Interviewer: The target is an HNH endonuclease from Actinomycetota.

Its sequence: MSAVVDDVGAKRWVTQCALSRICGICAEPLGRPVAFLGTPDEIAHNALHLPPMHAGCADAHRRTTAADPAWQVVLTAGFEFVRAAKEDDDRRPTFQPNSLLPADSGG

The starting nanobody: QWQLVESGGGLVQAGGSLRLSCTASGFTFGRYYFGWYRQTAGNEREWVAFIYVGGLTIYADSVKGRFTISRDNAKNTVYLQMNSLKPEDTAVYYCATTDVRDKGGDQYWGQGTPVTVSS

A model of the two together, with the target as the first chain:
């Protein structure tokens, strides 16, 4: 658990990124594609917890966490932002990519 | 030029606590995310925690609930509060940031601060 102030700020930041379509890394407007970083479990459940990013920002951030091979990049044209239900133990909102784009344009 | 300087490491008994600091200079601190990493001899560096521009924090599973990352933008400083320390937390701890604005993303590291947790 992060510090109480950081937890409140984190929810605001994630929500701001979702609603205003800004990159969670550099705070500049998103375009197409939108990237997410997620673990295999998050991707399998289509429920990501990190904010949306530029593809380049996601790649740079993943590279700097070289000791965590679990992160994978998801590219998408769009996503849903979903708040946790009041009954859920995990109170974090999630991102659900809904218009996946190919990582490889192999034609 | 971008500089990161870690401090606060040392020798501590298992179950104890330490607070690491990372002071940044040469760039606009508030526009960047920061991470803590650690490295044991003969191994690759392992990420420990990140704090993003907007205050979102994430932790490696091995430290969740024991470590807390925070930032003080007024002091250009990132902290790692390490509680309930275990011998396996023994490592050199580094802070880092990435210059995503230059595309391709150069990474900047501090010199490291050693932490030894004795049983």
């Amino acid at each position: 658990m992060s510090a109480v102030v950081d937890d409140v700020g984190a929810k605001r930041w994630v929500t701001q990124c979702a609603l205003s379509r800004i990159c969670g890394i550099c705070a500049e407007p998103l375009g197409r594609p939108v990237a997410f970083l997620g673990t295999p479990d998050e991707i399998a459940h289509n429920a990501l917890h990190l904010p949306p990013m530029h593809a380049g920002c996601a790649d740079a951030h993943r590279r700097t966490t070289a000791a965590d091979p679990a992160w994978q990049v998801v590219l998408t044209a769009g996503f849903e932002f979903v708040r946790a239900a009041k009954e859920d133990d995990d109170r974090r909102p999630t991102f659900q990519p809904n218009s996946l784009l190919p990582a490889d344009s192999g034609g | 030029q971008w500089q990161l300087v870690e401090s606060g490491g040392g020798l501590v008994q298992a179950g104890g606590s330490l607070r690491l600091s990372c002071t940044a200079s040469g760039f606009t601190f508030g526009r960047y995310y920061f991470g803590w990493y650690r490295q044991t001899a003969g191994n690759e560096r392992e990420w420990v925690a990140f704090i993003y521009v907007g205050g979102l924090t994430i932790y490696a599973d091995s430290v969740k609930g024991r470590f807390t990352i925070s930032r003080d933008n007024a002091k250009n400083t990132v902290y790692l509060q390490m509680n309930s320390l275990k011998p396996e937390d023994t490592a050199v701890y580094y802070c880092a940031t990435t210059d995503v604005r230059d595309k391709g993303g150069d990474q900047y590291w501090g010199q490291g601060t050693p932490v030894t947790v004795s049983s």

All structures and binding changes here are computed, and none is confirmed by measurement.

What happens when the binder takes R31V, F50H and Q107Y?

Designer: The binder's Arg31, in CDR1, forms a salt bridge with target Glu28. Its CDR2 Phe50 rests against target His61 and Thr65, and its CDR3 Gln107 touches target Thr64 and hydrogen-bonds to that backbone. Computed binding goes down sharply. No reliable pose emerges, and with three contacts altered together, the blame cannot be assigned.

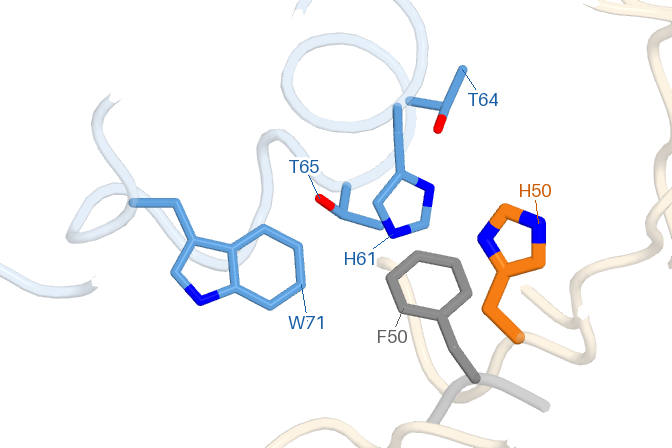
Binder mutation F50H, with the old side chain gray, the new one orange, and target His61, Thr64, Thr65 and Trp71 blue. In every panel, a dashed line is a polar contact in that particular model; some don't hold up in repeat predictions, and the text doesn't count them.

Interviewer: How about L56I with T98V?

Designer: Binder Leu56 lies against target Ala10 and Pro51, and binder Thr98, in CDR3, against target Thr64. Computed binding goes far down, leaving the pose uncertain. Isoleucine branches closer to the backbone than leucine, and valine lacks threonine's hydroxyl, so either shape or polarity may matter.

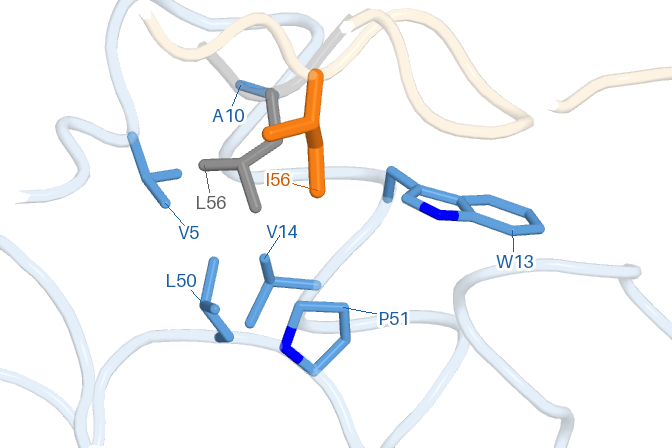
L56I in the binder, among target Val5, Ala10, Trp13, Val14 and Pro51.

Interviewer: And G54A with D102N?

Designer: The binder's Gly54, in CDR2, grazes target Gly9, Ala10 and Trp13, while its CDR3 Asp102 has no lasting contact. Computed binding goes down, and the mutant cannot be placed reliably. Even a methyl group may crowd position 54, though the lost charge could also contribute.

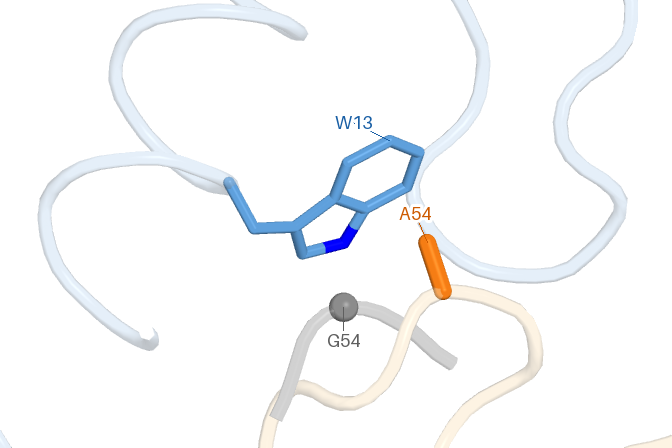
G54A in the binder, beside target Trp13.

Interviewer: What do R31K, G54F and G104S do?

Designer: Binder Arg31 pairs with target Glu28, binder Gly54 skims the helix carrying target Trp13, and the backbone of binder Gly104 hydrogen-bonds to target Arg63. Down goes computed binding, by a large margin. There is no trustworthy structure to inspect, but a phenyl ring replacing glycine is a plausible source of strain.

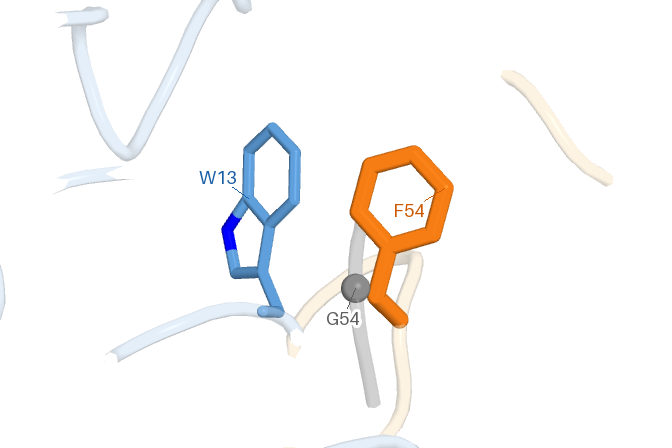
G54F in the binder, beside target Trp13.

Interviewer: Suppose G54A comes with I58V.

Designer: Besides that lightly touching glycine, this changes the binder's CDR2 Ile58, which leans on target Trp71. Computed binding goes down steeply, with no dependable pose. Both mutants containing Ala54 lose ground, which casts suspicion on it, but neither isolates it.

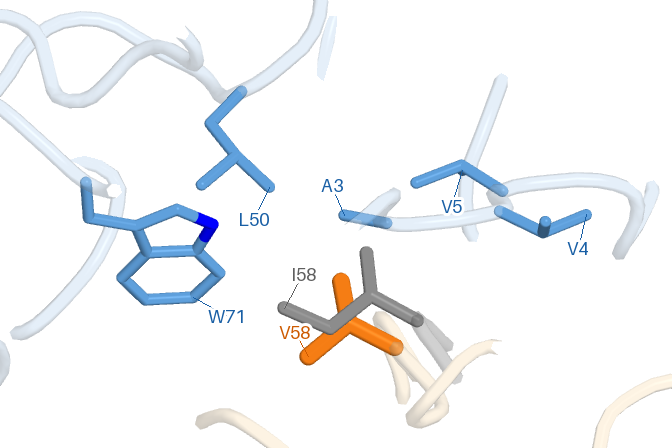
I58V in the binder, with target Ala3, Val4, Val5, Leu50 and Trp71.

Interviewer: What about Y33Q and G55F?

Designer: The binder's CDR1 Tyr33 sits against target Ile25 and His61, hydrogen-bonding to the histidine. Binder Gly55 just brushes target Ala10. Computed binding goes down. Gln33 keeps the contact with Ile25 but loses His61, and Phe55 finds no steady partner. Glutamine probably cannot replace a ring that both packs and presents a hydroxyl, although losing the glycine may also cost something.

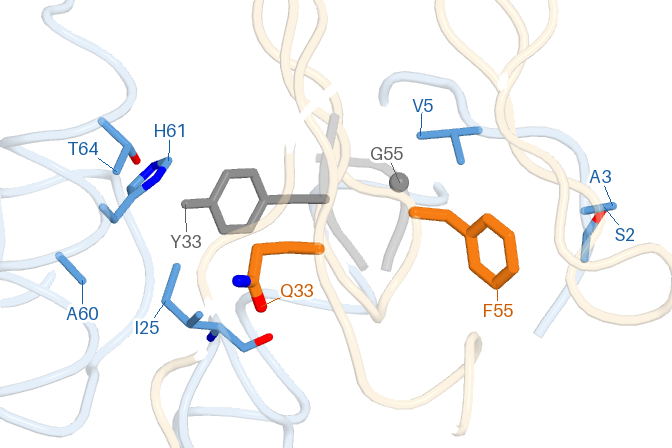
Binder mutations Y33Q and G55F, with target residues including Val5, Ile25, His61 and Thr64.

Interviewer: How do I51K, Y52N and Q107N fare?

Designer: Binder Ile51 has no stable target contact, but neighboring Tyr52 touches target Ile25, Leu50 and His61, with a hydrogen bond to His61. Binder Gln107 engages target Thr64. Computed binding goes down heavily, so the starting design remains the incumbent. The pose is unresolved. Removing the tyrosine ring could empty a nonpolar patch, and Lys51 might disturb the nanobody's own packing.

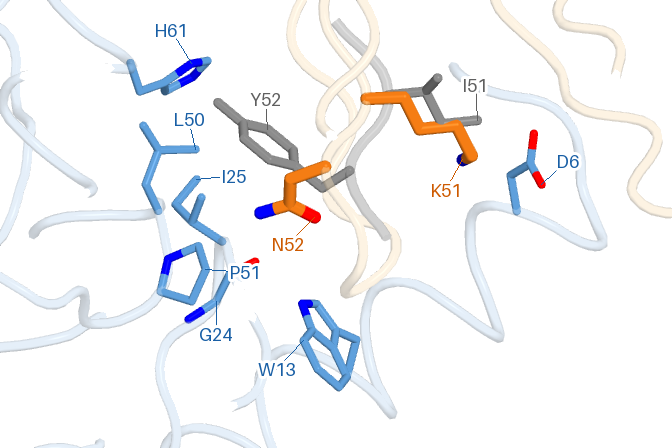
Binder mutations Y52N and I51K laid onto the earlier design's pose, near target Ile25, Leu50, Pro51 and His61.

Interviewer: What comes of T28D, I58V and K103R?

Designer: Of these binder residues, only Ile58 has a steady partner, target Trp71. Thr28 in CDR1 and Lys103 in CDR3 have none. Computed binding goes up sharply, and this mutant becomes the incumbent. Val58 now meets target Met1, while Asp28 and Arg103 make no lasting contact. Elsewhere, binder Arg101 settles against target Cys26 and hydrogen-bonds to its backbone, so a better seated CDR3 may contribute. I58V also appeared in a losing mutant, and no single mutation can claim the gain.

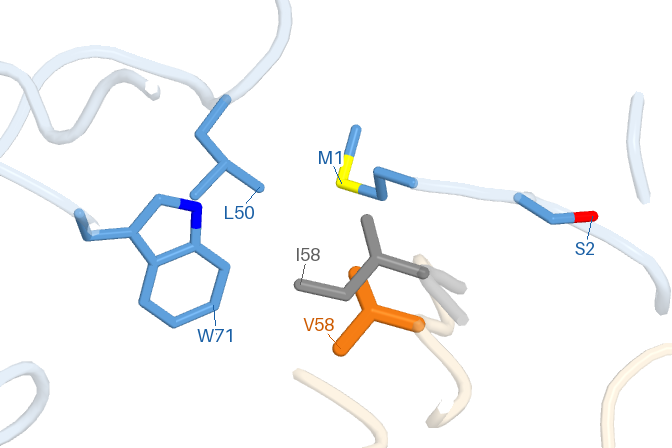
I58V in the binder, with target Met1, Ser2, Leu50 and Trp71.

Interviewer: From there, what about R31G and G105S?

Designer: Binder Arg31 still bridges to target Glu28, and binder Gly105, in CDR3, lightly touches target Ala60 and Arg63. Computed binding goes a long way down, without a convincing pose. Adding a glycine to one loop and removing one from another might change the shapes both prefer.

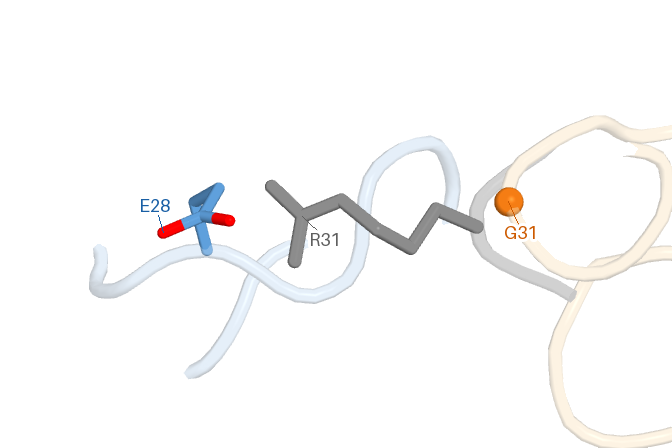
R31G in the binder, beside target Glu28.

Interviewer: And R31K with Y32N?

Designer: That changes the same salt-bridging arginine and its CDR1 neighbor Tyr32, which has no persistent target contact. Computed binding goes up, and both mutations are carried forward. Neither Lys31 nor Asn32 holds on to the target, so the contacts do not explain the gain. The bridge to target Glu28 appears dispensable here.

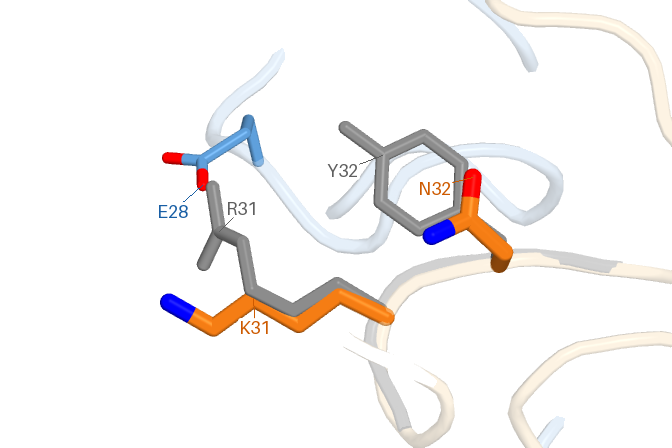
Binder mutations R31K and Y32N, with target Glu28.

Interviewer: What happens with V53L, G55Y and G104R?

Designer: All three binder residues make only glancing contact in the incumbent: Val53 with target Trp13, Ile25 and Ala27, Gly55 with target Asp6, and Gly104 with target Ala60. Computed binding goes down markedly. No clear pose is found. Two large side chains replacing glycines may crowd the interface or restrict the loops.

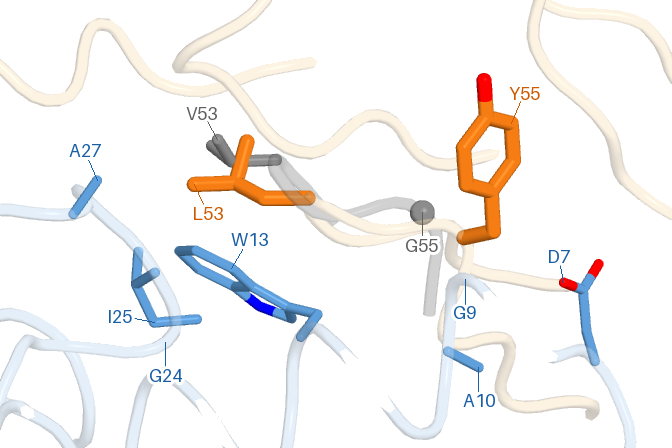
Binder mutations V53L and G55Y, near target Asp7, Ala10, Trp13, Ile25 and Ala27.

Interviewer: How about G54M with V58I?

Designer: In the incumbent, binder Gly54 skims target Gly9 and Trp13, and binder Val58 rests on target Trp71. This sends computed binding far down. Met54 does pack against Trp13, Ile58 keeps Trp71, and the binder's Lys31 and Trp47 pick up target Glu28 and Ala67, respectively. But the pose moves, and binder Tyr37 loses its hydrogen bond to target Thr64. The added contacts seem to come at the expense of overall fit.

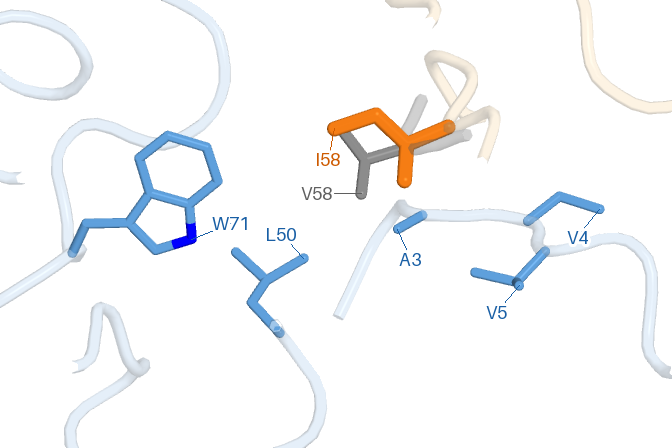
V58I in the binder, with target Ala3, Val4, Val5, Leu50 and Trp71.

Interviewer: What do T98N and R101K do in CDR3?

Designer: Binder Thr98 touches target Thr64, and binder Arg101 hydrogen-bonds to the backbone of target Cys26. Computed binding goes down substantially. Asn98 only grazes target Ala60 and Thr64, and Lys101 has no steady partner. As the binder shifts, its Val100 trades target Cys57 for Cys26, its Tyr37 bonds to the Thr64 backbone, and its Arg103 reaches target His54. Threonine may fit position 98 particularly well, since the valine mutant also lost, but neither change comes alone.

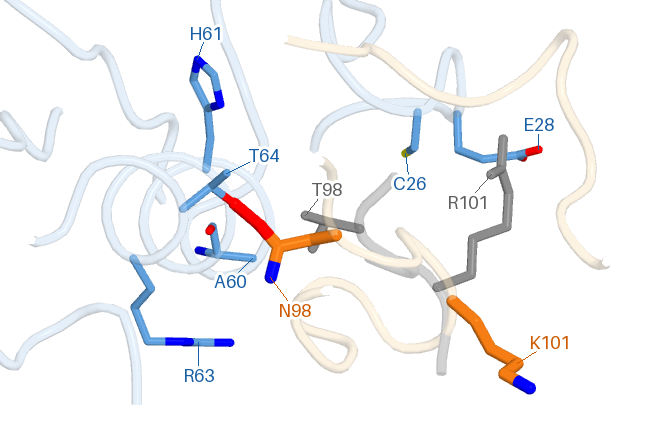
Binder mutations T98N and R101K, near target Cys26, Glu28, Ala60 and Thr64.

Interviewer: What about V53L paired with G104S?

Designer: Binder Val53 barely reaches target Trp13, Ile25 and Ala27, and binder Gly104 brushes target Ala60. Computed binding goes up, making this the incumbent. Leu53 packs against Trp13 and hydrogen-bonds to it through its own backbone, while Ser104 only skims target Ala60 and Arg63.

The pose adjusts too. Binder Tyr37 gains a hydrogen bond to the target Thr64 backbone, and binder Trp47 and Leu56 meet target Met1 and Val5, respectively. Binder Val100 leaves target Cys57, and binder Arg101 loses its bond to target Cys26. Leucine's longer reach plausibly suits the broad tryptophan ring, though the pair shares the credit. Each mutation appeared earlier in a losing mutant, so their companions or background probably matter.

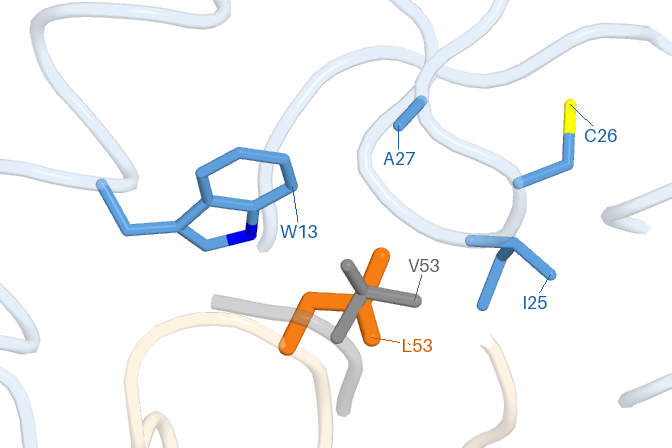
V53L in the binder, with target Trp13, Ile25, Cys26 and Ala27.

Interviewer: And L53V, G54M and R103K?

Designer: Binder Leu53 holds target Trp13, and binder Gly54 now shares a backbone hydrogen bond with target Ala10. Binder Arg103 hydrogen-bonds to target His54 and lies along it, Gly56 and Cys57. Computed binding goes down sharply, and the pose becomes uncertain. Valine and lysine may fall short of those partners, and once again a mutant lacking Gly54 loses.

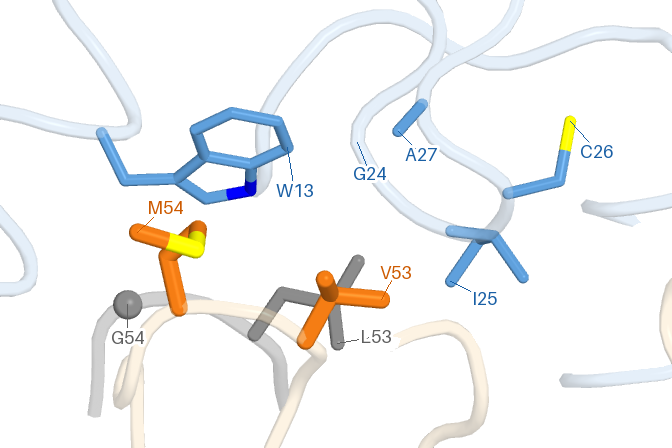
Binder mutations L53V and G54M, near target Trp13, Gly24, Ile25 and Ala27.

Interviewer: How does L56R with Y59G fare?

Designer: Binder Leu56 nestles among target Val5, Ala10, Trp13, Val14 and Pro51. Binder Tyr59 touches target Val4 and pairs backbones with target Ser2. By a wide margin, computed binding goes down. No reliable pose results. Burying a charge in that nonpolar pocket is likely costly, and glycine could loosen the paired strand.

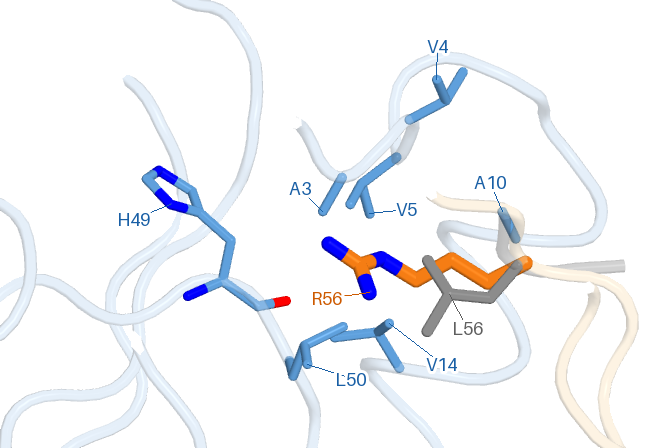
Binder mutation L56R laid onto the earlier design's pose, near target Val5, Ala10, Val14 and Leu50.

Interviewer: What about L53S and Q107E?

Designer: Binder Leu53 packs against and bonds to target Trp13, while binder Gln107 rests on target Thr64. Computed binding goes far down, with no settled pose. Serine offers the tryptophan little nonpolar surface, and glutamate adds a charge that may go unpaired. Either could be responsible.

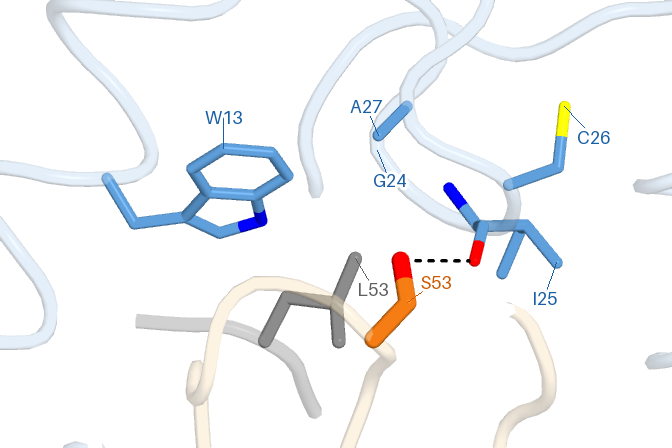
L53S in the binder, near target Trp13, Gly24, Ile25 and Ala27.

Interviewer: Which design comes out best overall?

Designer: The incumbent carrying T28D, R31K, Y32N, V53L, I58V, K103R and G104S. Its computed binding is far above that of the start, and its interface is predicted with confidence.

Its sequence: QWQLVESGGGLVQAGGSLRLSCTASGFDFGKNYFGWYRQTAGNEREWVAFIYLGGLTVYADSVKGRFTISRDNAKNTVYLQMNSLKPEDTAVYYCATTDVRDRSGDQYWGQGTPVTVSS

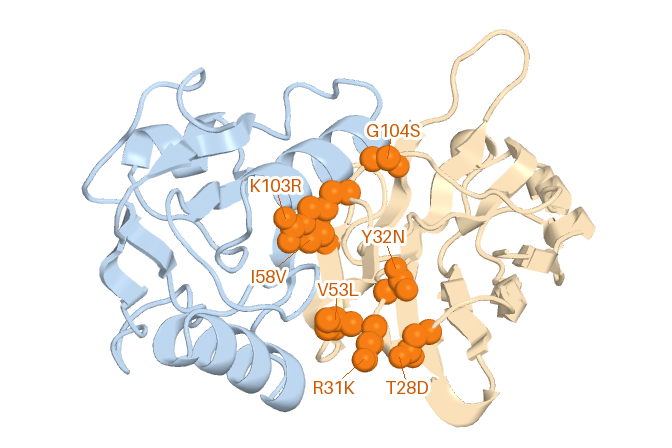
The whole final complex, with the target pale blue, the binder pale orange, and side chains that differ from the start as orange spheres.

Interviewer: So what does this target want from a binder?

Designer: The predictions favor aromatic rings around target His61. Binder Tyr33 and Tyr52 hydrogen-bond to it and cover target Ile25, while binder Phe50 touches it and joins framework Trp47 against target Thr65 and Trp71.

In CDR2, they favor nonpolar side chains of particular sizes: leucine at 53 against target Trp13, leucine at 56 in the neighboring pocket, and valine at 58 by target Met1, Ala3 and Trp71. The backbones of binder Thr57 and Tyr59 pair with target Val4 and Ser2. Beyond CDR2, binder Val100 covers target Ile25 and Cys26, binder Arg103 reaches target His54, and binder Tyr37 and Gln107 hold target Thr64.

The predictions argue against replacing the binder's Gly54, adding bulk at Gly55, swapping its interface aromatics or leucines for polar residues, or changing Thr98 or Gln107. They do not require a salt bridge to target Glu28. Since every mutant combines mutations, these preferences are best supported as a set.